# A nanobody on the aromatic surface of DinB

The nanobody covered a surface of damage-inducible protein DinB, from a Rhodothermaceae bacterium, where helices, strands and loops met. The helices presented histidines and aromatic rings, the strands offered tyrosine and phenylalanine, and the loops added tryptophans and a methionine.

Target sequence: MSIDPLDLAFGDMEYEFAVTRKMLSRVPDDCFDWRPHDKSWTMGQLACHVVDLLWWGVITLEEDGIDMSQPWPKTEASTQAELMAKYEGNEKQLREVLDRTTMGTLEEPWTLSYGEQVFFTEPKWVVFRRFVISHVVHHRAQLSVYLRMNDVPLPGSYGPSADEN

Starting nanobody: QVQLQESGGGLVQAGGSLRLSCAASAALSSFDVVGWYRQAPGKERAAAAAATNDGNTWAADSVKGRFTISRDNAKNTVYLQMNSLKPEDTAVYYCAAIDVFEFRPMYWGQGTQVTVSS

Computed backbone of the complex, before any changes:
């Protein structure tokens, strides 16, 4: 049996999104407006951004690009229940898209632009790998620091946390 | 939290000029795009003009040649010079800042009203 190229490129995704789901589920309702610094996002803004990265995954796979001069949707959850409902909706949509995604699709170009200004054109797999999967992990790590600063017990990521095995 | 504050709006005769200013609470160089959007009565908010951090500028076809965007990084301020104004340019003008490569939501100012009388 040959190695599936989708598993090779994205085989970590299921694990990373499962850890991300656990992390988001720890955001307390009364911490959504908390921030570590005046120049930083609030915990709510950061968590909503993590949720929205899954939607960017859908856009990456289904569209040929995006024009950032046009409005795009954003999550504005203010409770953990709202946050998790949006996460689960985006995850379901992304799984459906991935189920019909082929290697041919992943090799198609995807363009990030602002009006006529092109910022880059890259294969969809590059965009998805860098700006969705890796990006979720990056911001999830920031969220774990926010949670720790508010005395919230953390799930394990690549092994146990100080709070959980 | 980034704050953007517009000024310079007002009432002007058709054919006239206005200069809008937008002061930012963070360095303008920290954003990939800064720009101006406008919302006419009953319309959706739409991009009018924008500038990238590397100095490239963009303007919508409806204002190309009449509106010029510029930035002063030392003052953390972006400007919109609006010439040859038409009644169709009547709108609330919003300053915006975008971190394109981070997929972050846009940061918006509160808006300033521009009214062009015939």
């Amino acid at each position: 049996m040959s190695i599936d190229p989708l598993d090779l490129a994205f085989g970590d995704m299921e694990y990373e999104f499962a850890v991300t789901r656990k992390m988001l589920s720890r955001v307390p309702d009364d911490c959504f407006d908390w921030r570590p610094h005046d120049k930083s996002w609030t915990m709510g803004q950061l968590a909503c951004h993590v949720v929205d990265l899954l939607w960017w995954g859908v856009i990456t796979l289904e569209e040929d690009g995006i024009d950032m001069s046009q409005p795009w949707p954003k999550t504005e959850a203010s409770t953990q229940a709202e946050l998790m409902a949006k996460y689960e909706g985006n995850e379901k949509q992304l799984r459906e898209v991935l189920d019909r995604t082929t290697m041919g699709t992943l090799e198609e170009p995807w363009t990030l632009s602002y009006g006529e200004q092109v910022f880059f054109t890259e294969p969809k797999w590059v965009v998805f790998r860098r700006f969705v999967i890796s990006h979720v992990v990056h911001h999830r790590a920031q969220l774990s620091v926010y949670l720790r600063m508010n005395d919230v017990p953390l799930p394990g990521s690549y092994g146990p946390s100080a709070d959980e095995n | 939290q980034v704050q953007l504050q517009e000024s310079g709006g007002g009432l002007v005769q058709a054919g006239g000029s206005l200069r809008l200013s937008c002061a930012a609470s963070a360095a303008l160089s920290s954003f990939d795009v800064v720009g101006w959007y406008r919302q006419a009565p009953g319309k959706e908010r739409a991009a009018a003009a924008a500038a990238t951090n590397d100095g490239n500028t963009w303007a919508a076809d409806s204002v190309k040649g009449r509106f010029t965007i510029s930035r002063d990084n030392a003052k953390n301020t972006v400007y919109l010079q609006m010439n040859s104004l038409k009644p169709e340019d009547t709108a609330v003008y919003y300053c915006a800042a975008i971190d394109v490569f981070e997929f972050r939501p846009m940061y918006w100012g509160q808006g300033t009203q521009v009214t062009v009388s015939s």

Every structure and change in binding described here was predicted, not measured. Residues are numbered sequentially along each chain, without an antibody scheme, and all mutations belong to the binder.

At the start, the binder's first two complementarity-determining regions, CDR1 and CDR2, lay against target Y114, Q117 and F119. Its CDR3 loop spread more widely, with V100, F101 and F103 on hydrophobic side chains, E102 at target H49 and H135, and R104 against target W41.

## CDR3 and its neighboring loops

With V33D/V100W/E102Y, predicted affinity fell sharply. The complex could not be modelled reliably, so the new contacts were unknown. Both valines had rested on target F119, and E102 had hydrogen-bonded to target H135. Burying a charge, crowding the interface or losing that bond could each have contributed.

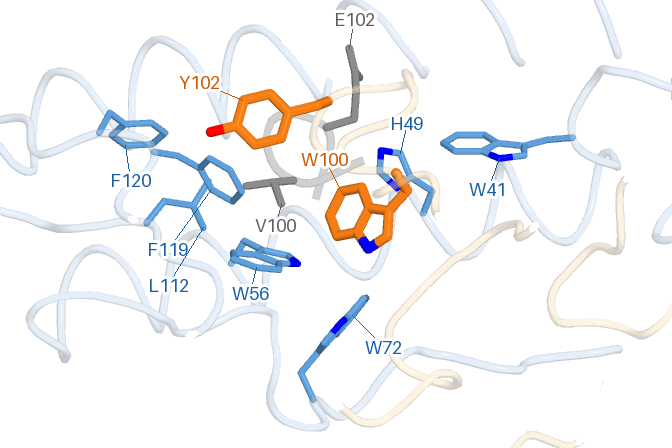
E102Y and V100W are shown with old side chains gray, new ones orange, and target residues, including H49, W56 and F119, blue. These views use one predicted model apiece and draw its polar contacts as dashes; the discussion ignores those that don't recur across predictions.

N56L/F101V/F103Y also brought a large fall in predicted affinity, and no dependable structure. It removed the amide that bonded to target Q117, took a ring away from target F119 and F120, and added a hydroxyl to the ring beside target W56. These effects could not be separated.

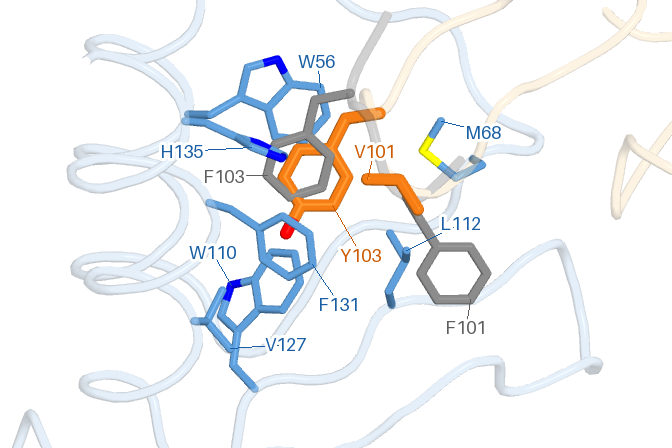
F103Y and F101V appear with target W56, F131 and H135.

Predicted affinity fell with F103I alone. Phenylalanine had reached target L53, W56 and F131, whereas isoleucine kept only W56. The shorter, branched side chain probably filled this hydrophobic site less completely.

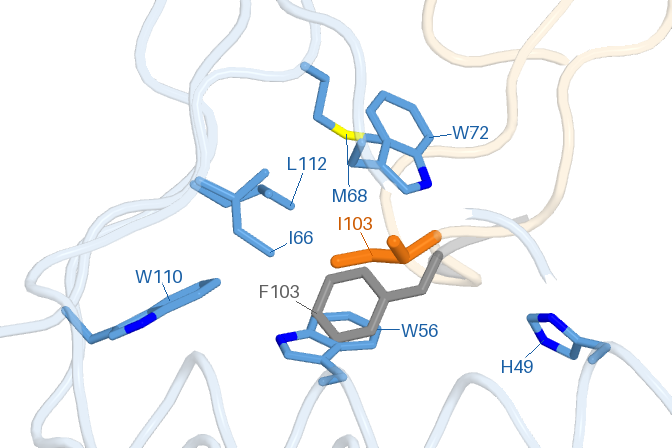
F103I is shown among target W56, I66 and M68.

M106D left predicted affinity about the same. The CDR3 methionine had leaned on target W72, while aspartate only grazed target W41, suggesting that the original contact contributed little. The starting nanobody remained the best design so far.

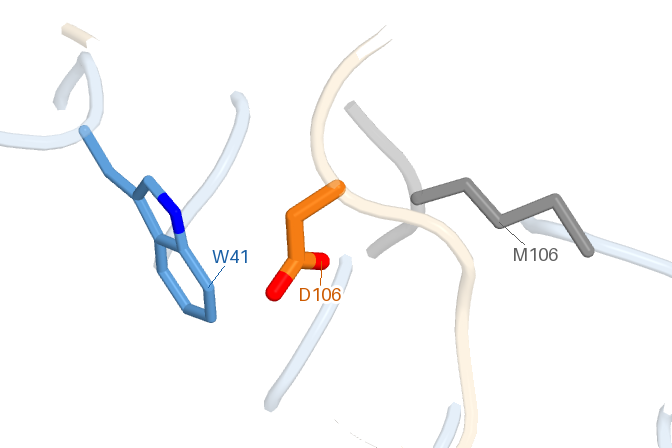
M106D appears near target W41, with the old binder overlaid on the new pose.

For V33L/T52N/R104G, predicted affinity was essentially unchanged, and the variant was set aside. Leucine in CDR1 preserved the packing against target Y114 and F119. Asparagine in CDR2 merely brushed target Q117, and glycine gave up target W41. Either T52 and R104 had offered little, or gains elsewhere offset their loss.

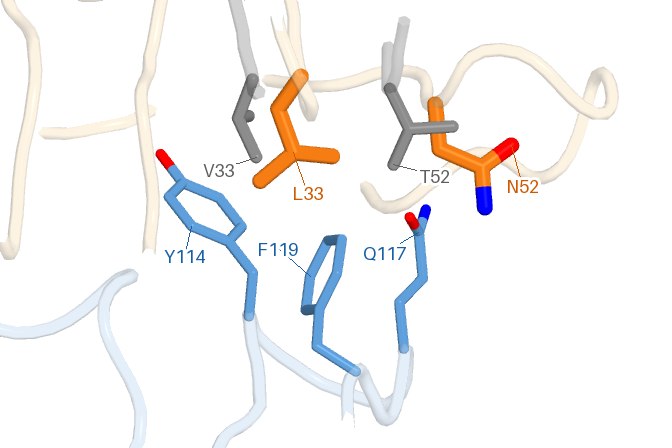
V33L and T52N are drawn with target Y114, Q117 and F119.

## The target's tryptophans and nearby strands

R104Y raised predicted affinity and became the best design so far. Tyrosine retained arginine's contact with target W41, added packing against H49 and hydrogen-bonded to K74. A neutral ring with a polar tip plausibly suited this mixture of rings and lysine better than a flexible positive side chain did.

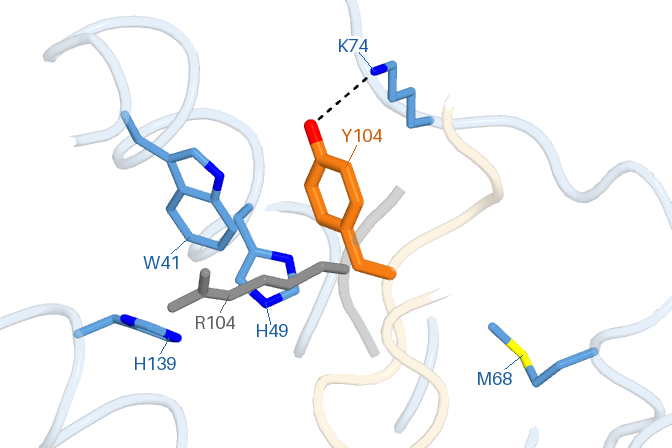
R104Y is shown with target W41, H49 and K74.

On that background, F103L lowered predicted affinity and was not kept. Phenylalanine had touched target W56, W110, L112 and F131; leucine reached W56 and M68, and the backbone hydrogen bond to W56 disappeared. As with isoleucine, losing the ring's reach seemed costly.

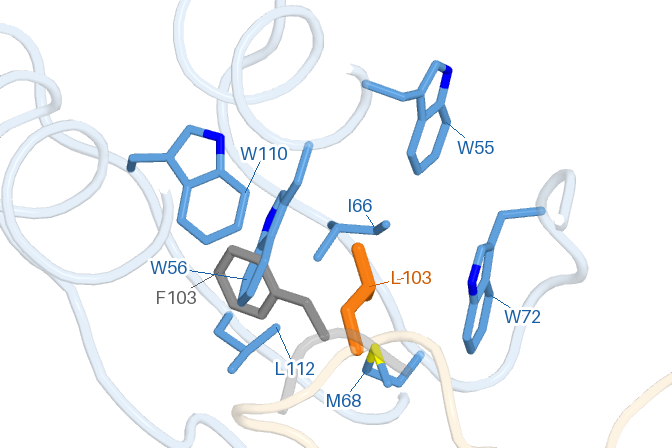
F103L appears among target W56, M68, W110 and L112.

With T52F/F103L, predicted affinity rose, and both mutations were carried forward. Threonine in CDR2 had touched only target Q117, whereas phenylalanine spanned Y114, Q117 and F119. Binder L103 now lay against target W56 and I66, with a backbone hydrogen bond to W72. Because F103L alone had been unfavorable, the comparison pointed to T52F, probably through broader packing on the aromatic strand surface.

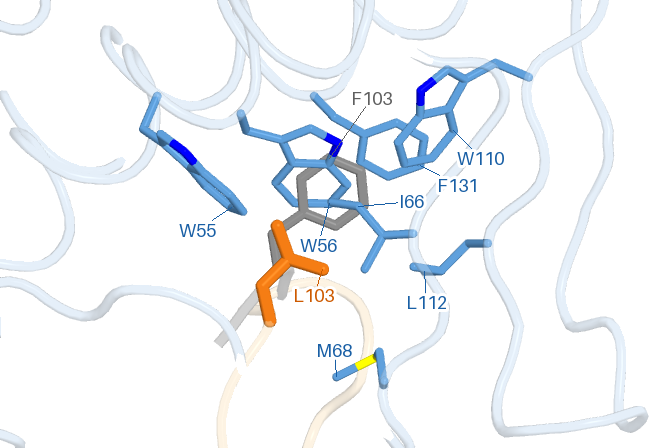
F103L, from the paired variant, is drawn with target W56, I66 and F131.

## The strand surface and the histidines

N56K/V100P made no appreciable difference to predicted affinity and was not adopted. Lysine in CDR2 lost asparagine's hydrogen bond to target Q117. Proline kept valine's contacts with target M68 and F119, though not L112, so either compact hydrophobic residue appeared adequate here.

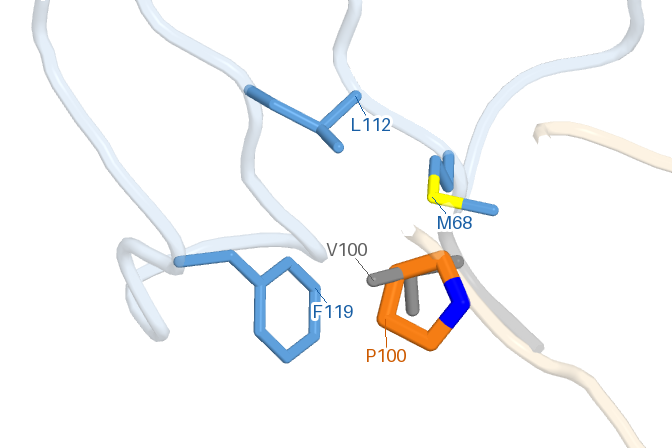
V100P is shown beside target M68, L112 and F119.

Predicted affinity dropped steeply with F101D/E102D, and the binder shifted on the target. F101 had packed against target F120 and F131, while its replacement made only glancing contacts. E102 had hydrogen-bonded to target H49, H135 and H139, but the shorter aspartate held only H135. Charge on a hydrophobic patch and reduced reach toward the histidines were both plausible causes.

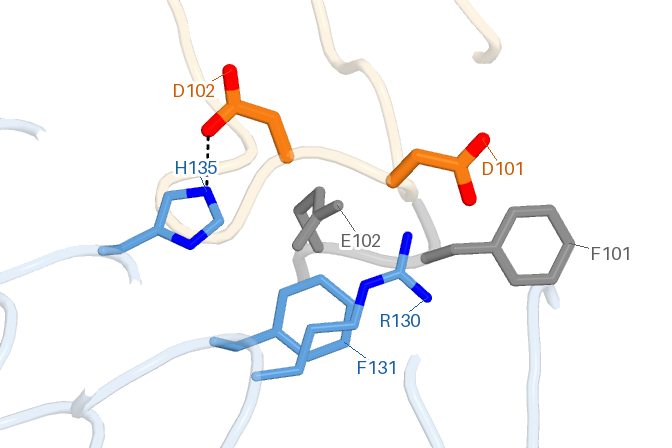
E102D and F101D appear with target R130, F131 and H135, with the old binder overlaid on the new pose.

D32N/N56K/V100P increased predicted affinity, and all three mutations entered the best design so far. K56 again skimmed target Q117, and P100 sat on target M68 and F119. That pair had been neutral, which implicated D32N in CDR1. Neither aspartate nor asparagine there touched the target consistently, so direct contacts did not explain why removing the charge helped.

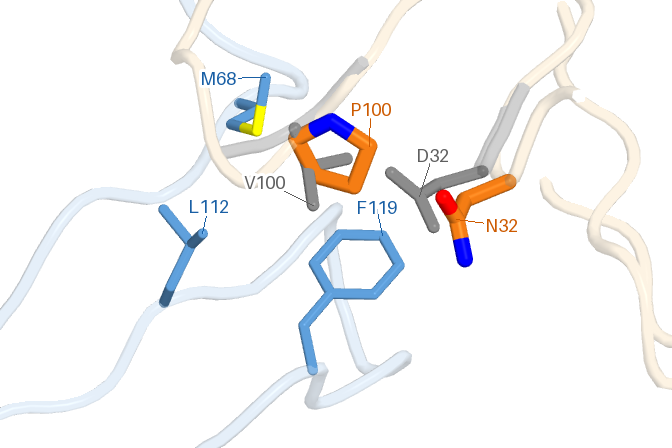
V100P and D32N are drawn with target M68, L112 and F119.

## Around target W56 and Y114

L103A caused a large fall in predicted affinity. Leucine had contacted target W56, I66 and M68, whereas alanine made only a faint contact with H49. The binder moved, and its E102 lost the bond to target H135. A substantial side chain at 103 therefore seemed to help position the whole loop.

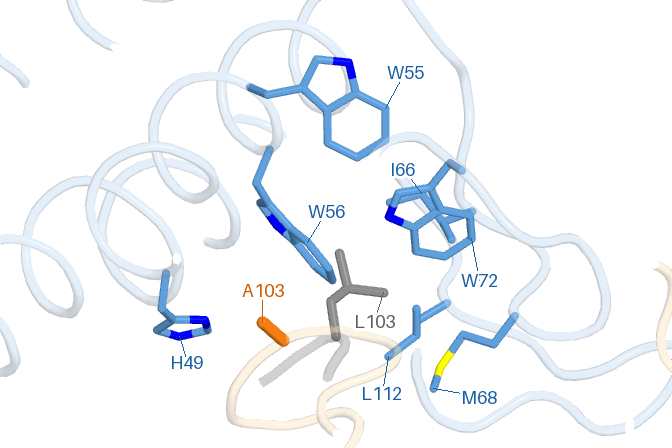
L103A is shown among target H49, W56, I66 and M68.

After A50M in CDR2, predicted affinity fell far below that of the best design so far. Both side chains touched target Y114, but with methionine present, binder V33 lost its own contact with that ring. The extra bulk may have disturbed a closely fitted patch.

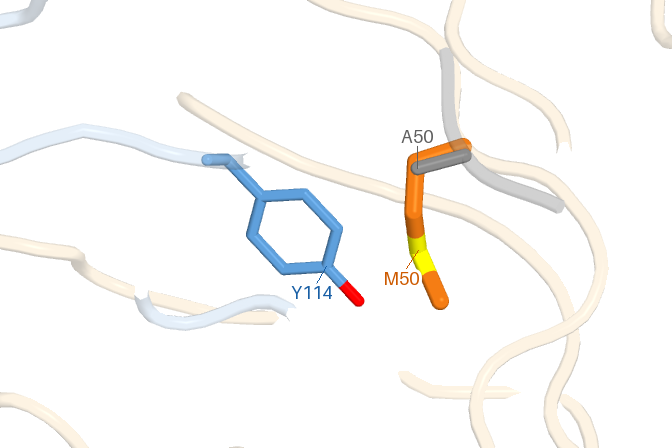
A50M appears beside target Y114.

V33I reduced predicted affinity. Isoleucine met the same target residues as valine, Y114 and F119, so the contacts offered no clear explanation. Leucine had been tolerated in an earlier combination, which argued against blaming size alone.

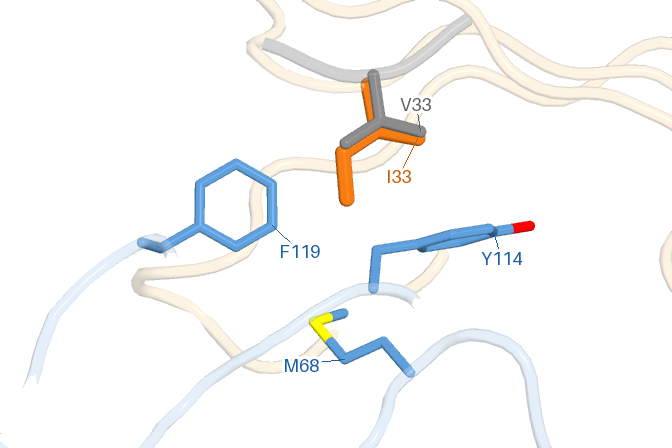
V33I is drawn with target M68, Y114 and F119.

## The target loops around W41, W72 and K74

Predicted affinity fell with the reversion Y104R. Arginine kept target W41 but lost tyrosine's packing against H49 and K74. This mirrored the forward mutation in a different background, strengthening the case for tyrosine, which stayed in place.

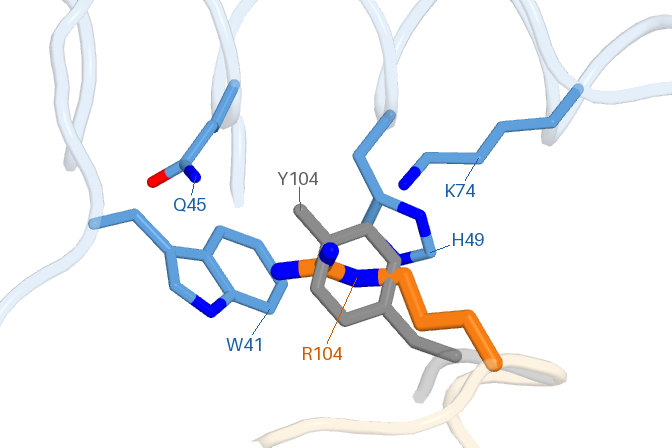
Y104R is shown with target W41, H49 and K74.

P105V produced a rise in predicted affinity and was carried forward. Proline had only brushed target W72 and K74, whereas valine settled against W72, and binder L103 gained packing on the same tryptophan. Replacing the rigid proline may have let this stretch of CDR3 fit the target loop more closely.

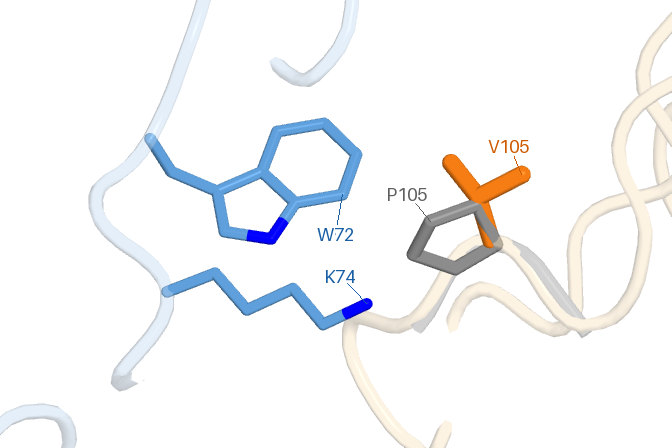
P105V appears beside target W72 and K74.

With F52Y/Y104F, predicted affinity fell sharply, and no reliable binding arrangement emerged. The variant added a hydroxyl to the ring that had faced target Y114, Q117 and F119, and removed one from the ring beside target W41, H49 and K74. Both mutations looked conservative, but either or both could have been responsible.

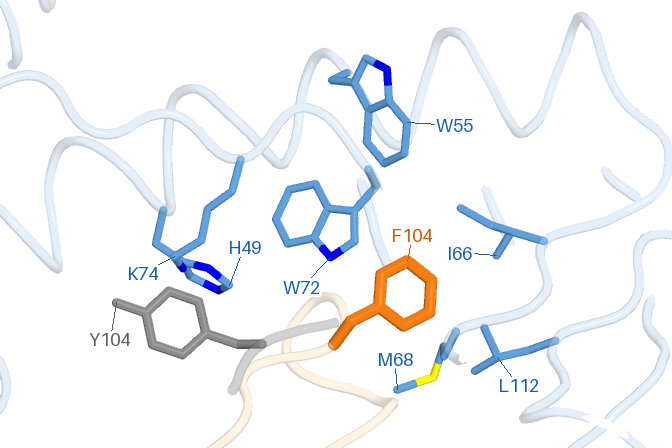
Y104F is drawn with target H49, W72 and K74.

## The whole interface

The best design overall carried D32N/T52F/N56K/V100P/F103L/R104Y/P105V. Its predicted affinity was far above that of the starting nanobody, and its interface was modelled with confidence.

Final nanobody: QVQLQESGGGLVQAGGSLRLSCAASAALSSFNVVGWYRQAPGKERAAAAAAFNDGKTWAADSVKGRFTISRDNAKNTVYLQMNSLKPEDTAVYYCAAIDPFELYVMYWGQGTQVTVSS

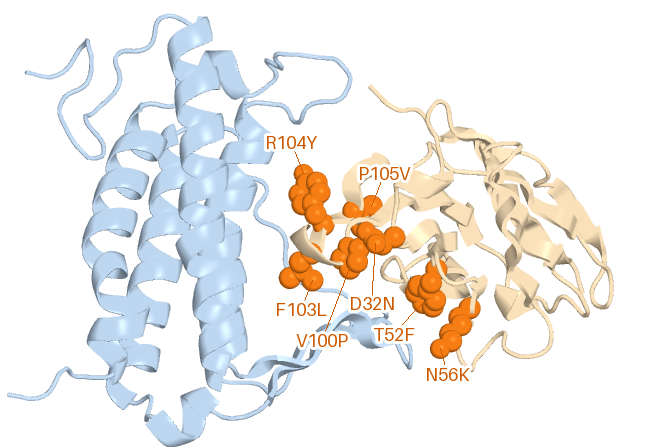
The final complex is shown with the target pale blue, the binder pale orange and side chains that differ from the start as orange spheres.

The predictions favored a largely hydrophobic CDR3 surrounding E102, a glutamate long enough to reach target H49, H135 and H139. Beside it, they favored phenylalanine at 101 for the target's phenylalanines and a large hydrophobic residue at 103 for target W56. Phenylalanine outperformed leucine there in the direct comparison, although leucine served alongside F52. Tyrosine at 104 suited target W41, H49 and K74, valine at 105 suited target W72, and position 100 accepted valine or proline.

On the target's strand surface around Y114, the preferred binder residues were phenylalanine at 52, a small alanine at 50 and valine at 33. Asparagine at binder position 32 was also favored, for reasons that remained unclear.

The predictions argued against shrinking 103, putting methionine at 50 or isoleucine at 33, and returning arginine to 104. They also disfavored aspartates at 101 and 102 together, and the paired hydroxyl changes at 52 and 104, although those warnings applied to the combinations rather than to any single mutation.